# Mutating a helical minibinder against an Amycolatopsis polyketide cyclase

Target polyketide cyclase: MARKVIDLRSQFAATPAQLYAVLRDGARWPELTPLGSFELHRPGETEPEGVGAVRVFRTPPFASYEQIVELEPNRRFSYTLLRGFPLRDYRVDAVLTPVGGGTELHWHCEFSPKIPGTGWFYRWFFGYFHAKAVAGLGAGATA

Starting 63-residue binder: QDAEELKERIKAFFKKQKEKVKKNKKDGDEEDSDDDELSLEALEEMEKAFKGFLKNFEKFEKQ

The two are predicted to dock like this:
Amino acid sequence: MARKVIDLRSQFAATPAQLYAVLRDGARWPELTPLGSFELHRPGETEPEGVGAVRVFRTPPFASYEQIVELEPNRRFSYTLLRGFPLRDYRVDAVLTPVGGGTELHWHCEFSPKIPGTGWFYRWFFGYFHAKAVAGLGAGATA
Amino acid sequence: QDAEELKERIKAFFKKQKEKVKKNKKDGDEEDSDDDELSLEALEEMEKAFKGFLKNFEKFEKQ
Repeated sequence: MARKVIDLRSQFAATPAQLYAVLRDGARWPELTPLGSFELHRPGETEPEGVGAVRVFRTPPFASYEQIVELEPNRRFSYTLLRGFPLRDYRVDAVLTPVGGGTELHWHCEFSPKIPGTGWFYRWFFGYFHAKAVAGLGAGATA
Repeated sequence: QDAEELKERIKAFFKKQKEKVKKNKKDGDEEDSDDDELSLEALEEMEKAFKGFLKNFEKFEKQ
């Protein structure tokens, strides 16, 4: 199936450390983004929300299971979707670059649909959803 | 406002897809969509799921 891409670049007053901390704090996502309640389903290899951790966001009737797969302190936060939507090879890479005392956040998402003909709908939906989530996480990182 | 726009787009999408499925059926054959077509049941399940999601999106916009 054709891969779908969401690629966003935004600038925020928050520093890379502030943004990284919010990305790593799943409990804050429901208050900053359209996601529902948070649960740490499985802790990471060396720390609770580290690499290998599985974070669950429950927005009924959906429950998205996201696994953190790559971290670089204050520079990168990357995760995959294990289940919750009928999507294949879903991955997000959030890359942070210092800019004038704040941060440029590069949010890159790729996936393909499991159900033929649904790709453009999920691309539109997640594009809209990710834009709102990125804005909320970025603005909330200095609060 | 963003939640209302999302709601309208979801409604329009599923309405259009259901009409396509109904036009493509000849009778009770119930062939699945092996040529990029969605079944009516799959479309209804997707619509129900995304309507549920909208409740949380509306709550987020109210804060």

The site is largely aromatic. Binder helix 1 lies along target Trp120, Phe121, Trp124 and Tyr128, while helix 2 runs from target Ile115 and Pro116, across Phe62, Phe85 and Phe125, to Pro34. All structures and binding outcomes here are computed, and none is measured.

## p.Arg9Trp, p.Phe13Leu, p.Phe50Tyr and p.Phe60Ile

Binder Arg9 starts against target Trp124, Phe13 against Trp120 and Phe121, Phe50 among the central aromatics, and Phe60 beside Pro34. Modeling suggests that these mutations cost affinity. No reliable pose emerges, so the cause is unclear.

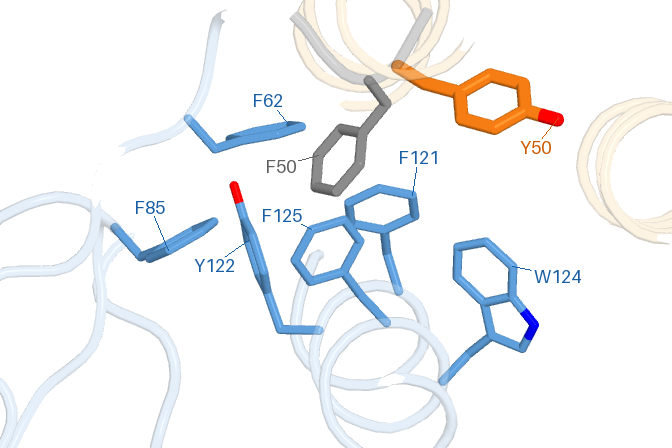
Binder p.Phe50Tyr near target Phe62, Phe85 and Phe125, with the old side chain gray, the new one orange and target residues blue. The close-ups each come from a single predicted structure, whose polar contacts are dashed; some don't hold up in repeat predictions, and the text doesn't count them.

## p.Phe50Tyr and p.Phe60Trp

Binder Phe50 contacts target Phe62, Phe85 and neighboring rings, while binder Phe60 covers target Leu32 through Pro34. Predicted binding after both mutations is weaker. The pose is uncertain; burying a hydroxyl among those rings may be costly, but neither change is tested alone.

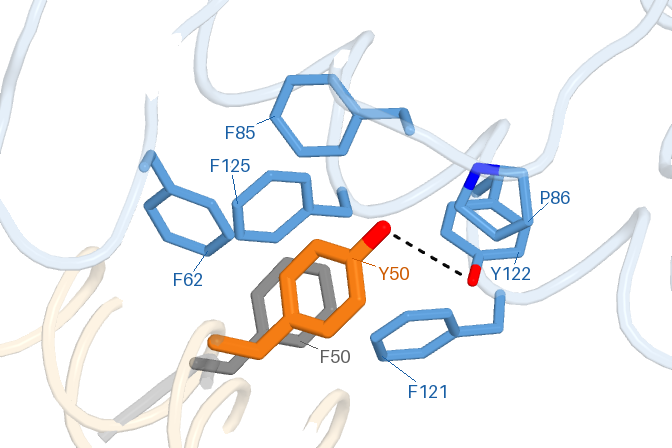
Binder p.Phe50Tyr with target Phe62, Phe85, Pro86 and Tyr122.

## p.Asp36Val and p.Gly52Tyr

Binder Asp36 rests on target Pro116, and binder Gly52 grazes target Pro60 and Pro61. This variant is expected to bind less avidly than the running best, still the starting design. It has no dependable pose to explain why.

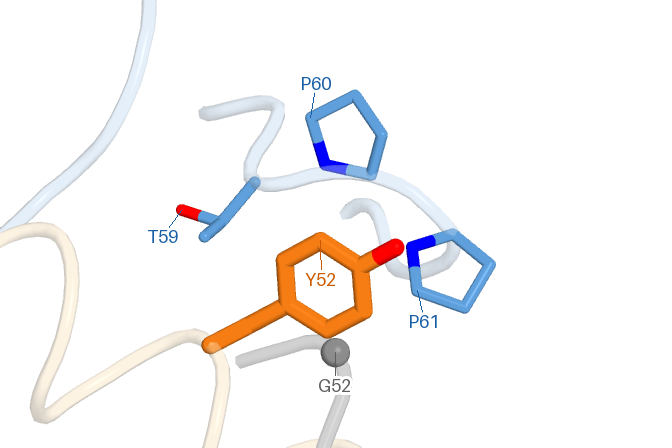
Binder p.Gly52Tyr beside target Thr59, Pro60 and Pro61.

## p.Ala3Leu

Binder Ala3 makes no lasting target contact. Leucine here leaves an about equally good binder in the prediction. Its placement is unresolved, and the starting design stays.

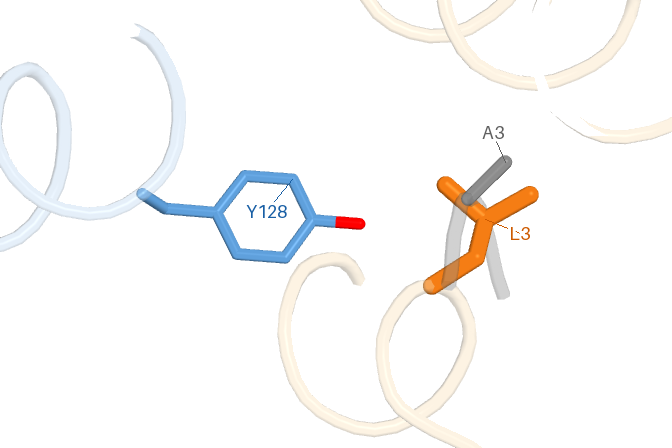
Binder p.Ala3Leu with target Tyr128.

## p.Leu6Ile, p.Phe13Tyr, p.Phe14Trp and p.Phe60Leu

Binder Leu6, Phe13 and Phe14 line the target's aromatic helix, and binder Phe60 meets target Pro34. Together the mutations are predicted to destabilize the complex. No clear pose results, though losing ground with such conservative changes suggests that shape matters alongside hydrophobicity.

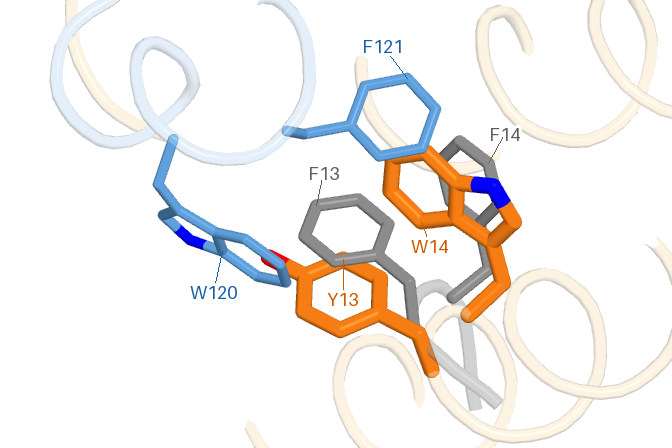
Binder p.Phe13Tyr and p.Phe14Trp, overlaid on the earlier pose, with target Trp120 and Phe121.

## p.Ala49Asp

Binder Ala49 touches target Phe62. With aspartate here, binding is expected to increase, and this variant becomes the running best.

Asp49 keeps that contact and reaches target Pro61, while binder Phe13 loses target Trp120. No salt bridge appears, so the gain may come from covering more of the loop while the carboxylate stays solvated.

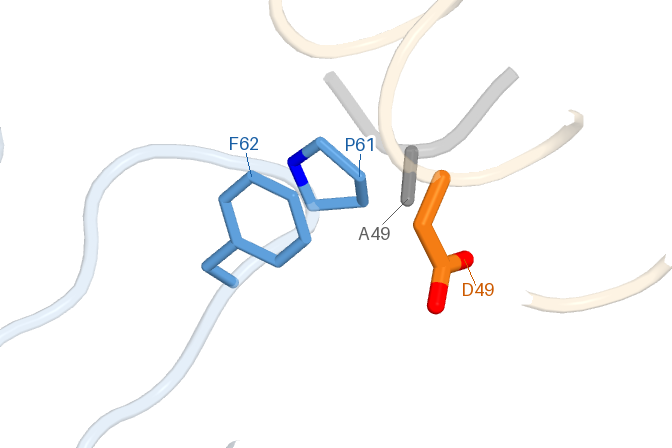
Binder p.Ala49Asp beside target Pro61 and Phe62.

## p.Val21Tyr, p.Ser39Tyr, p.Met46Gln and p.Phe60Trp

Binder Val21 and Ser39 have no steady partners; Met46 now touches target Thr118, Phe121 and Tyr122, and Phe60 touches target Pro34. Modeling suggests a large gain in affinity, and all four mutations are carried forward.

Binder Tyr39 lies on target Ile115 and Pro116, hydrogen bonding to the proline's backbone. Binder Gln46 meets target Pro86 and Ile115 and hydrogen bonds to Tyr122. Binder Trp60 reaches target Gly36, binder Asp2 gains a hydrogen bond to target Tyr128, and Tyr21 stays off the interface. The added loop coverage and polar pairing plausibly help, but the credit cannot be divided.

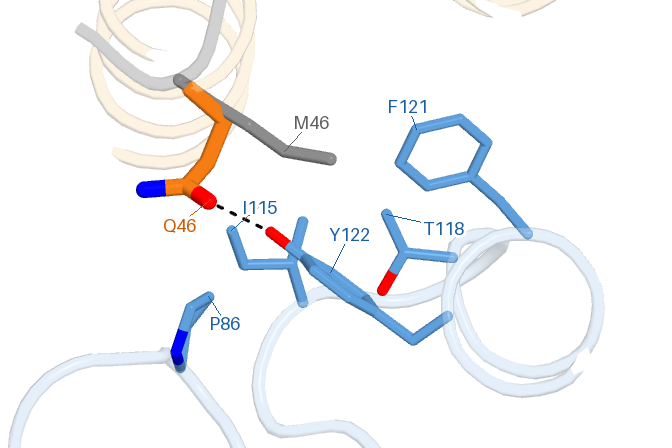
Binder p.Met46Gln among target Pro86, Ile115, Phe121 and Tyr122.

## p.Leu6Asn and p.Gln46Arg

Binder Leu6 nestles against target Trp124, Tyr128 and Phe129, and binder Gln46 hydrogen bonds to target Tyr122. Predicted binding after these mutations is much weaker. No convincing pose forms; an amide among aromatics or a partly buried charge could each be responsible.

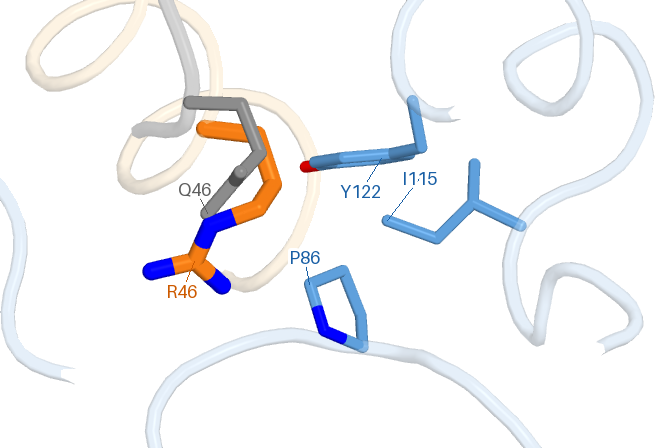
Binder p.Gln46Arg with target Pro86, Ile115 and Tyr122.

## p.Arg9Asp, p.Phe14Tyr, p.Asp49Glu and p.Phe53Tyr

Binder Arg9 and Phe14 contact target Trp124 and Phe121 respectively, while binder Asp49 and Phe53 share target Phe62. The variant is expected to bind far less avidly than the running best. Its pose is unsettled, perhaps because new hydroxyls and a short acid suit this greasy surface poorly.

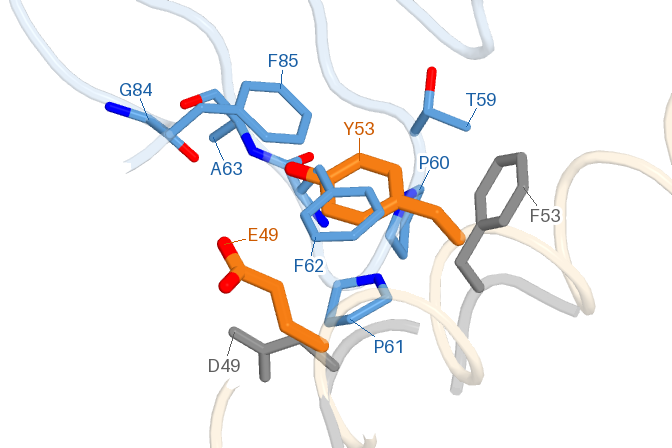
Binder p.Phe53Tyr and p.Asp49Glu, overlaid on the earlier pose, near target Thr59, Pro61 and Phe62.

## p.Gly52Tyr and p.Phe57Arg

Binder Gly52 skims target Pro60 and Pro61, and binder Phe57 leans on target Phe129. The pair leaves a much weaker binder in the model.

Tyr52 does settle on both prolines, but Arg57 finds no stable partner. Binder Asp2 loses its links to target Tyr128 and Lys132, and binder Leu6 loses target Phe129. Removing the Phe57 ring may therefore loosen helix 1 too.

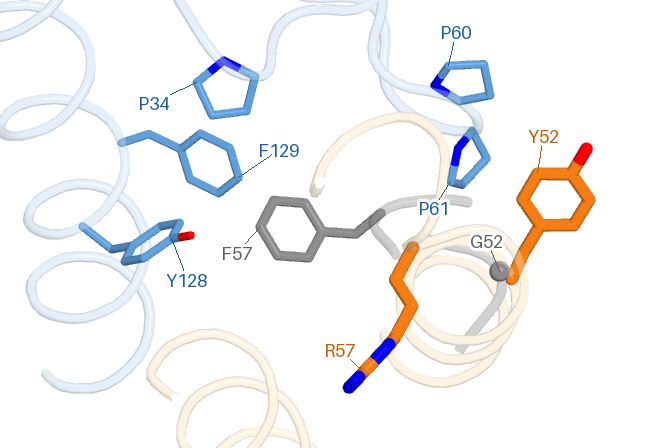
Binder p.Gly52Tyr and p.Phe57Arg with target Pro60, Pro61, Tyr128 and Phe129.

## p.Tyr39Phe and p.Phe50Leu

Binder Tyr39 hydrogen bonds to the target Pro116 backbone, and binder Phe50 contacts target Phe62, Phe121, Tyr122 and Phe125. The mutations are predicted to stabilize the complex, and both join the running best.

The pose shifts. Phe39 still covers target Ile115 and Pro116, and Leu50 fits against target Phe85, Phe121 and Phe125. Binder Ile10 gains target Phe125, Leu43 gains target Ile115, and Gln46 hydrogen bonds to the target Gly84 backbone. In exchange, binder Asp2, Asp49 and Phe53 release target Lys132, Pro61 and Thr59 respectively. Smaller side chains may let the helices seat better.

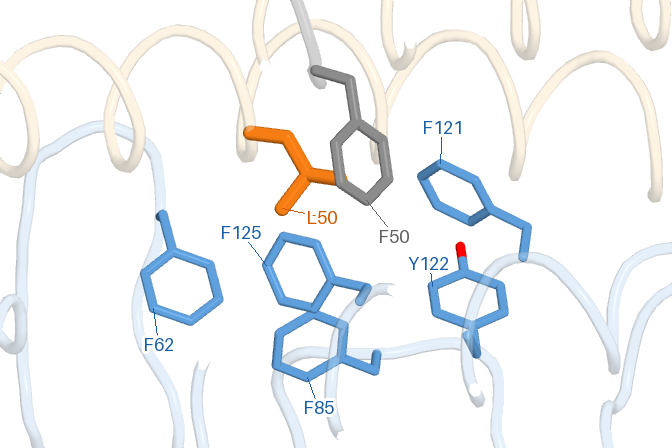
Binder p.Phe50Leu among target Phe62, Phe85, Phe121 and Phe125.

## p.Trp60Arg

Binder Trp60 now covers target Leu32 through Pro34 and hydrogen bonds to the Thr33 backbone. With arginine, binding is expected to fall sharply. No trustworthy pose remains; arginine can donate hydrogen bonds but probably cannot replace the broad indole face.

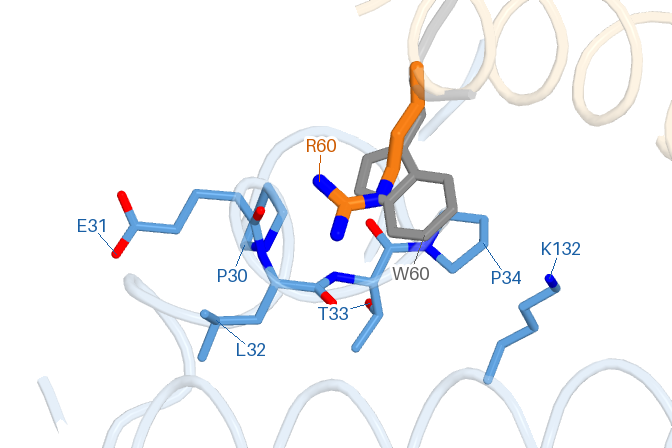
Binder p.Trp60Arg, overlaid on the earlier pose, near target Leu32, Thr33 and Pro34.

## p.Arg9Met and p.Phe13Leu

Binder Arg9 lies on target Trp124, and binder Phe13 on target Thr118, Trp120 and Phe121. Modeling suggests a large loss of affinity. The pose is undetermined, but flat guanidinium and phenyl groups may suit these tryptophans better than aliphatic chains do.

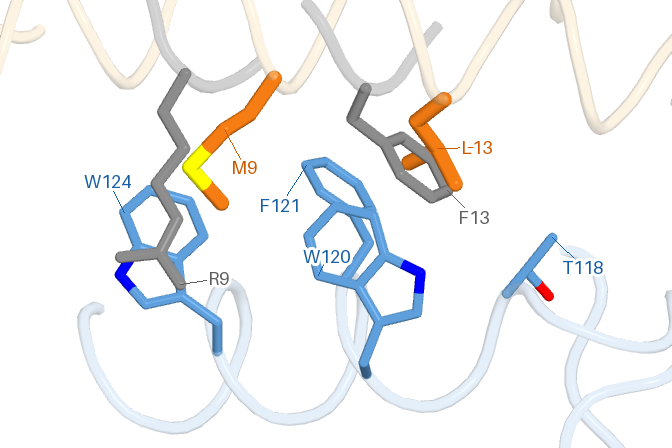
Binder p.Phe13Leu and p.Arg9Met with target Trp120, Phe121 and Trp124.

## p.Glu61Ile

Binder Glu61 has no persistent target contact. Predicted binding after its change to isoleucine is much weaker, with no secure pose. The contacts do not explain this.

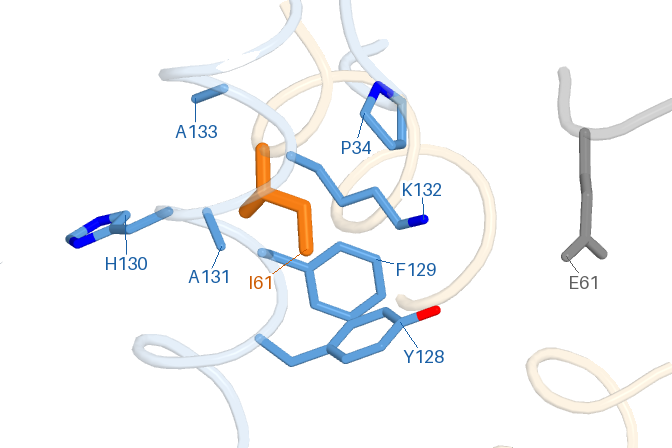
Binder p.Glu61Ile, overlaid on the earlier pose, with target Pro34, Tyr128 and Lys132.

## p.Phe39Tyr

Binder Phe39, lying on target Ile115 and Pro116, regains its hydroxyl. This variant is predicted to bind far less avidly than the running best.

The hydrogen bond to target Pro116 returns, and binder Asn56 gains one to the target Leu35 backbone. However, binder Gln46 loses target Gly84 and Phe85, and binder Ile10 loses target Trp124. Tyr39 belonged to an earlier improvement, so the penalty may depend on context: alongside Leu50, satisfying the hydroxyl seems to disturb better contacts.

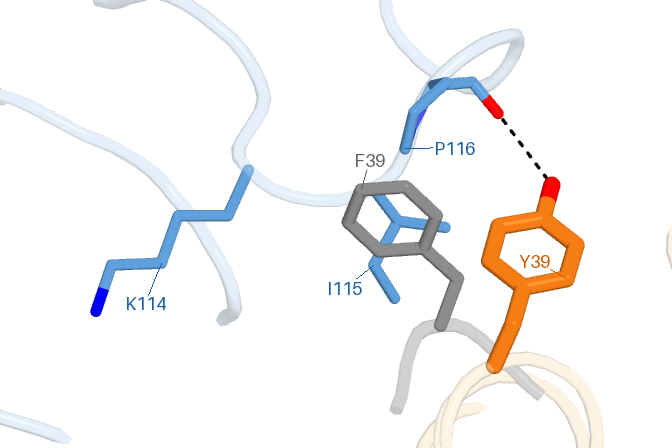
Binder p.Phe39Tyr beside target Lys114, Ile115 and Pro116.

## p.Phe39Tyr, p.Ala42Asp, p.Gly52Glu and p.Phe57Ile

Binder Phe39 and Ala42 share target Ile115, Gly52 brushes the target's Pro60 loop, and Phe57 bridges target Pro34, Tyr128 and Phe129. The set is predicted to destabilize the complex greatly, leaving no credible pose. Tyr39 alone could account for that, so the other mutations are hard to judge.

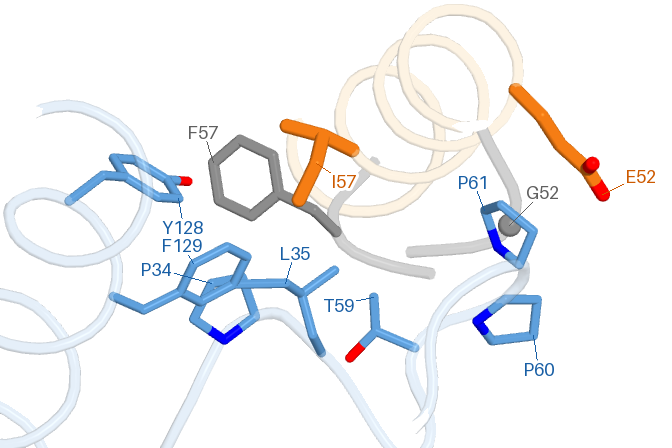
Binder p.Phe57Ile and p.Gly52Glu with target Pro34, Pro60, Tyr128 and Phe129.

## p.Ala3Leu and p.Gly52Ala

Binder Ala3 is off the interface, and Gly52 only just reaches target Thr59 through Pro61. With both enlarged, binding is expected to drop steeply, and the pose is unclear. Leu3 was roughly neutral earlier, which casts suspicion on the added methyl at 52, although the background has since changed.

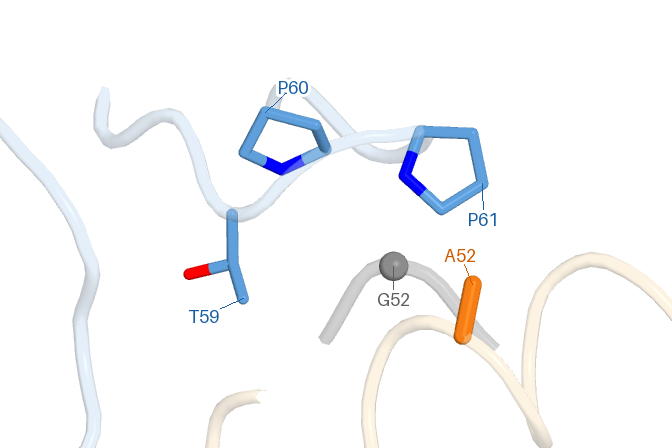
Binder p.Gly52Ala beside target Thr59, Pro60 and Pro61.

## p.Arg9Val and p.Gln46Ser

Binder Arg9 contacts target Trp124, while binder Gln46 hydrogen bonds to target Gly84 and Tyr122. Modeling suggests that much affinity is lost. No firm pose emerges; both replacements are probably too short to reach those partners.

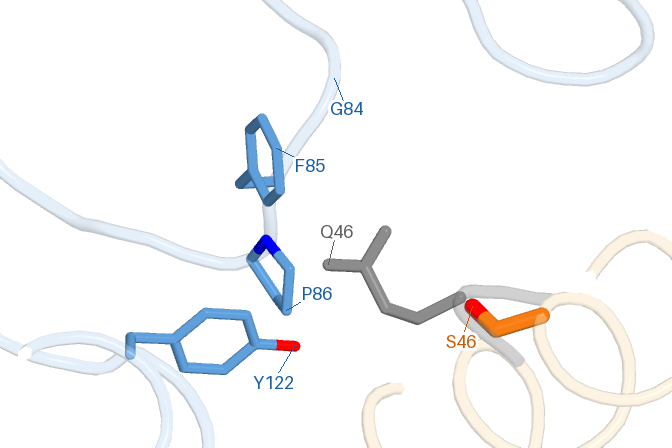
Binder p.Gln46Ser, overlaid on the earlier pose, with target Gly84, Phe85, Pro86 and Tyr122.

## What this target wants

The overall best is the p.Tyr39Phe and p.Phe50Leu variant, which also carries Tyr21, Gln46, Asp49 and Trp60. Its interface is confidently modeled, and its predicted binding is far better than the starting design's.

Final sequence: QDAEELKERIKAFFKKQKEKYKKNKKDGDEEDSDDDELFLEALEEQEKDLKGFLKNFEKWEKQ

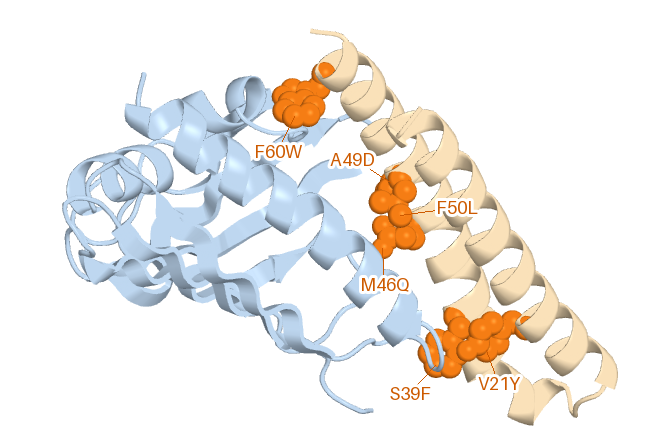
The final complex, with the target pale blue, the binder pale orange and side chains that differ from the start as orange spheres.

The predictions favor a closely fitted hydrophobic face. On binder helix 1, Leu6, Ile10, Phe13, Phe14 and the long Arg9 side chain cover the target's aromatic helix. On helix 2, Leu50, Phe53 and Phe57 supply nonpolar bulk, flanked by Phe39 on target Ile115 and Pro116 and by the Trp60 indole on target Leu32 through Pro34. Polar residues fit at particular places, notably Gln46 between target Gly84 and Tyr122, and Asp49 beside target Phe62.

Single mutations in the binder support aspartate at 49 and argue against arginine at 60, isoleucine at 61 and, alongside Leu50, tyrosine at 39. Combined mutations suggest, less firmly, keeping Gly52, Arg9 and Gln46 and avoiding hydroxyls or charges on the nonpolar face. An extra hydrogen bond is not favored when it costs contacts elsewhere.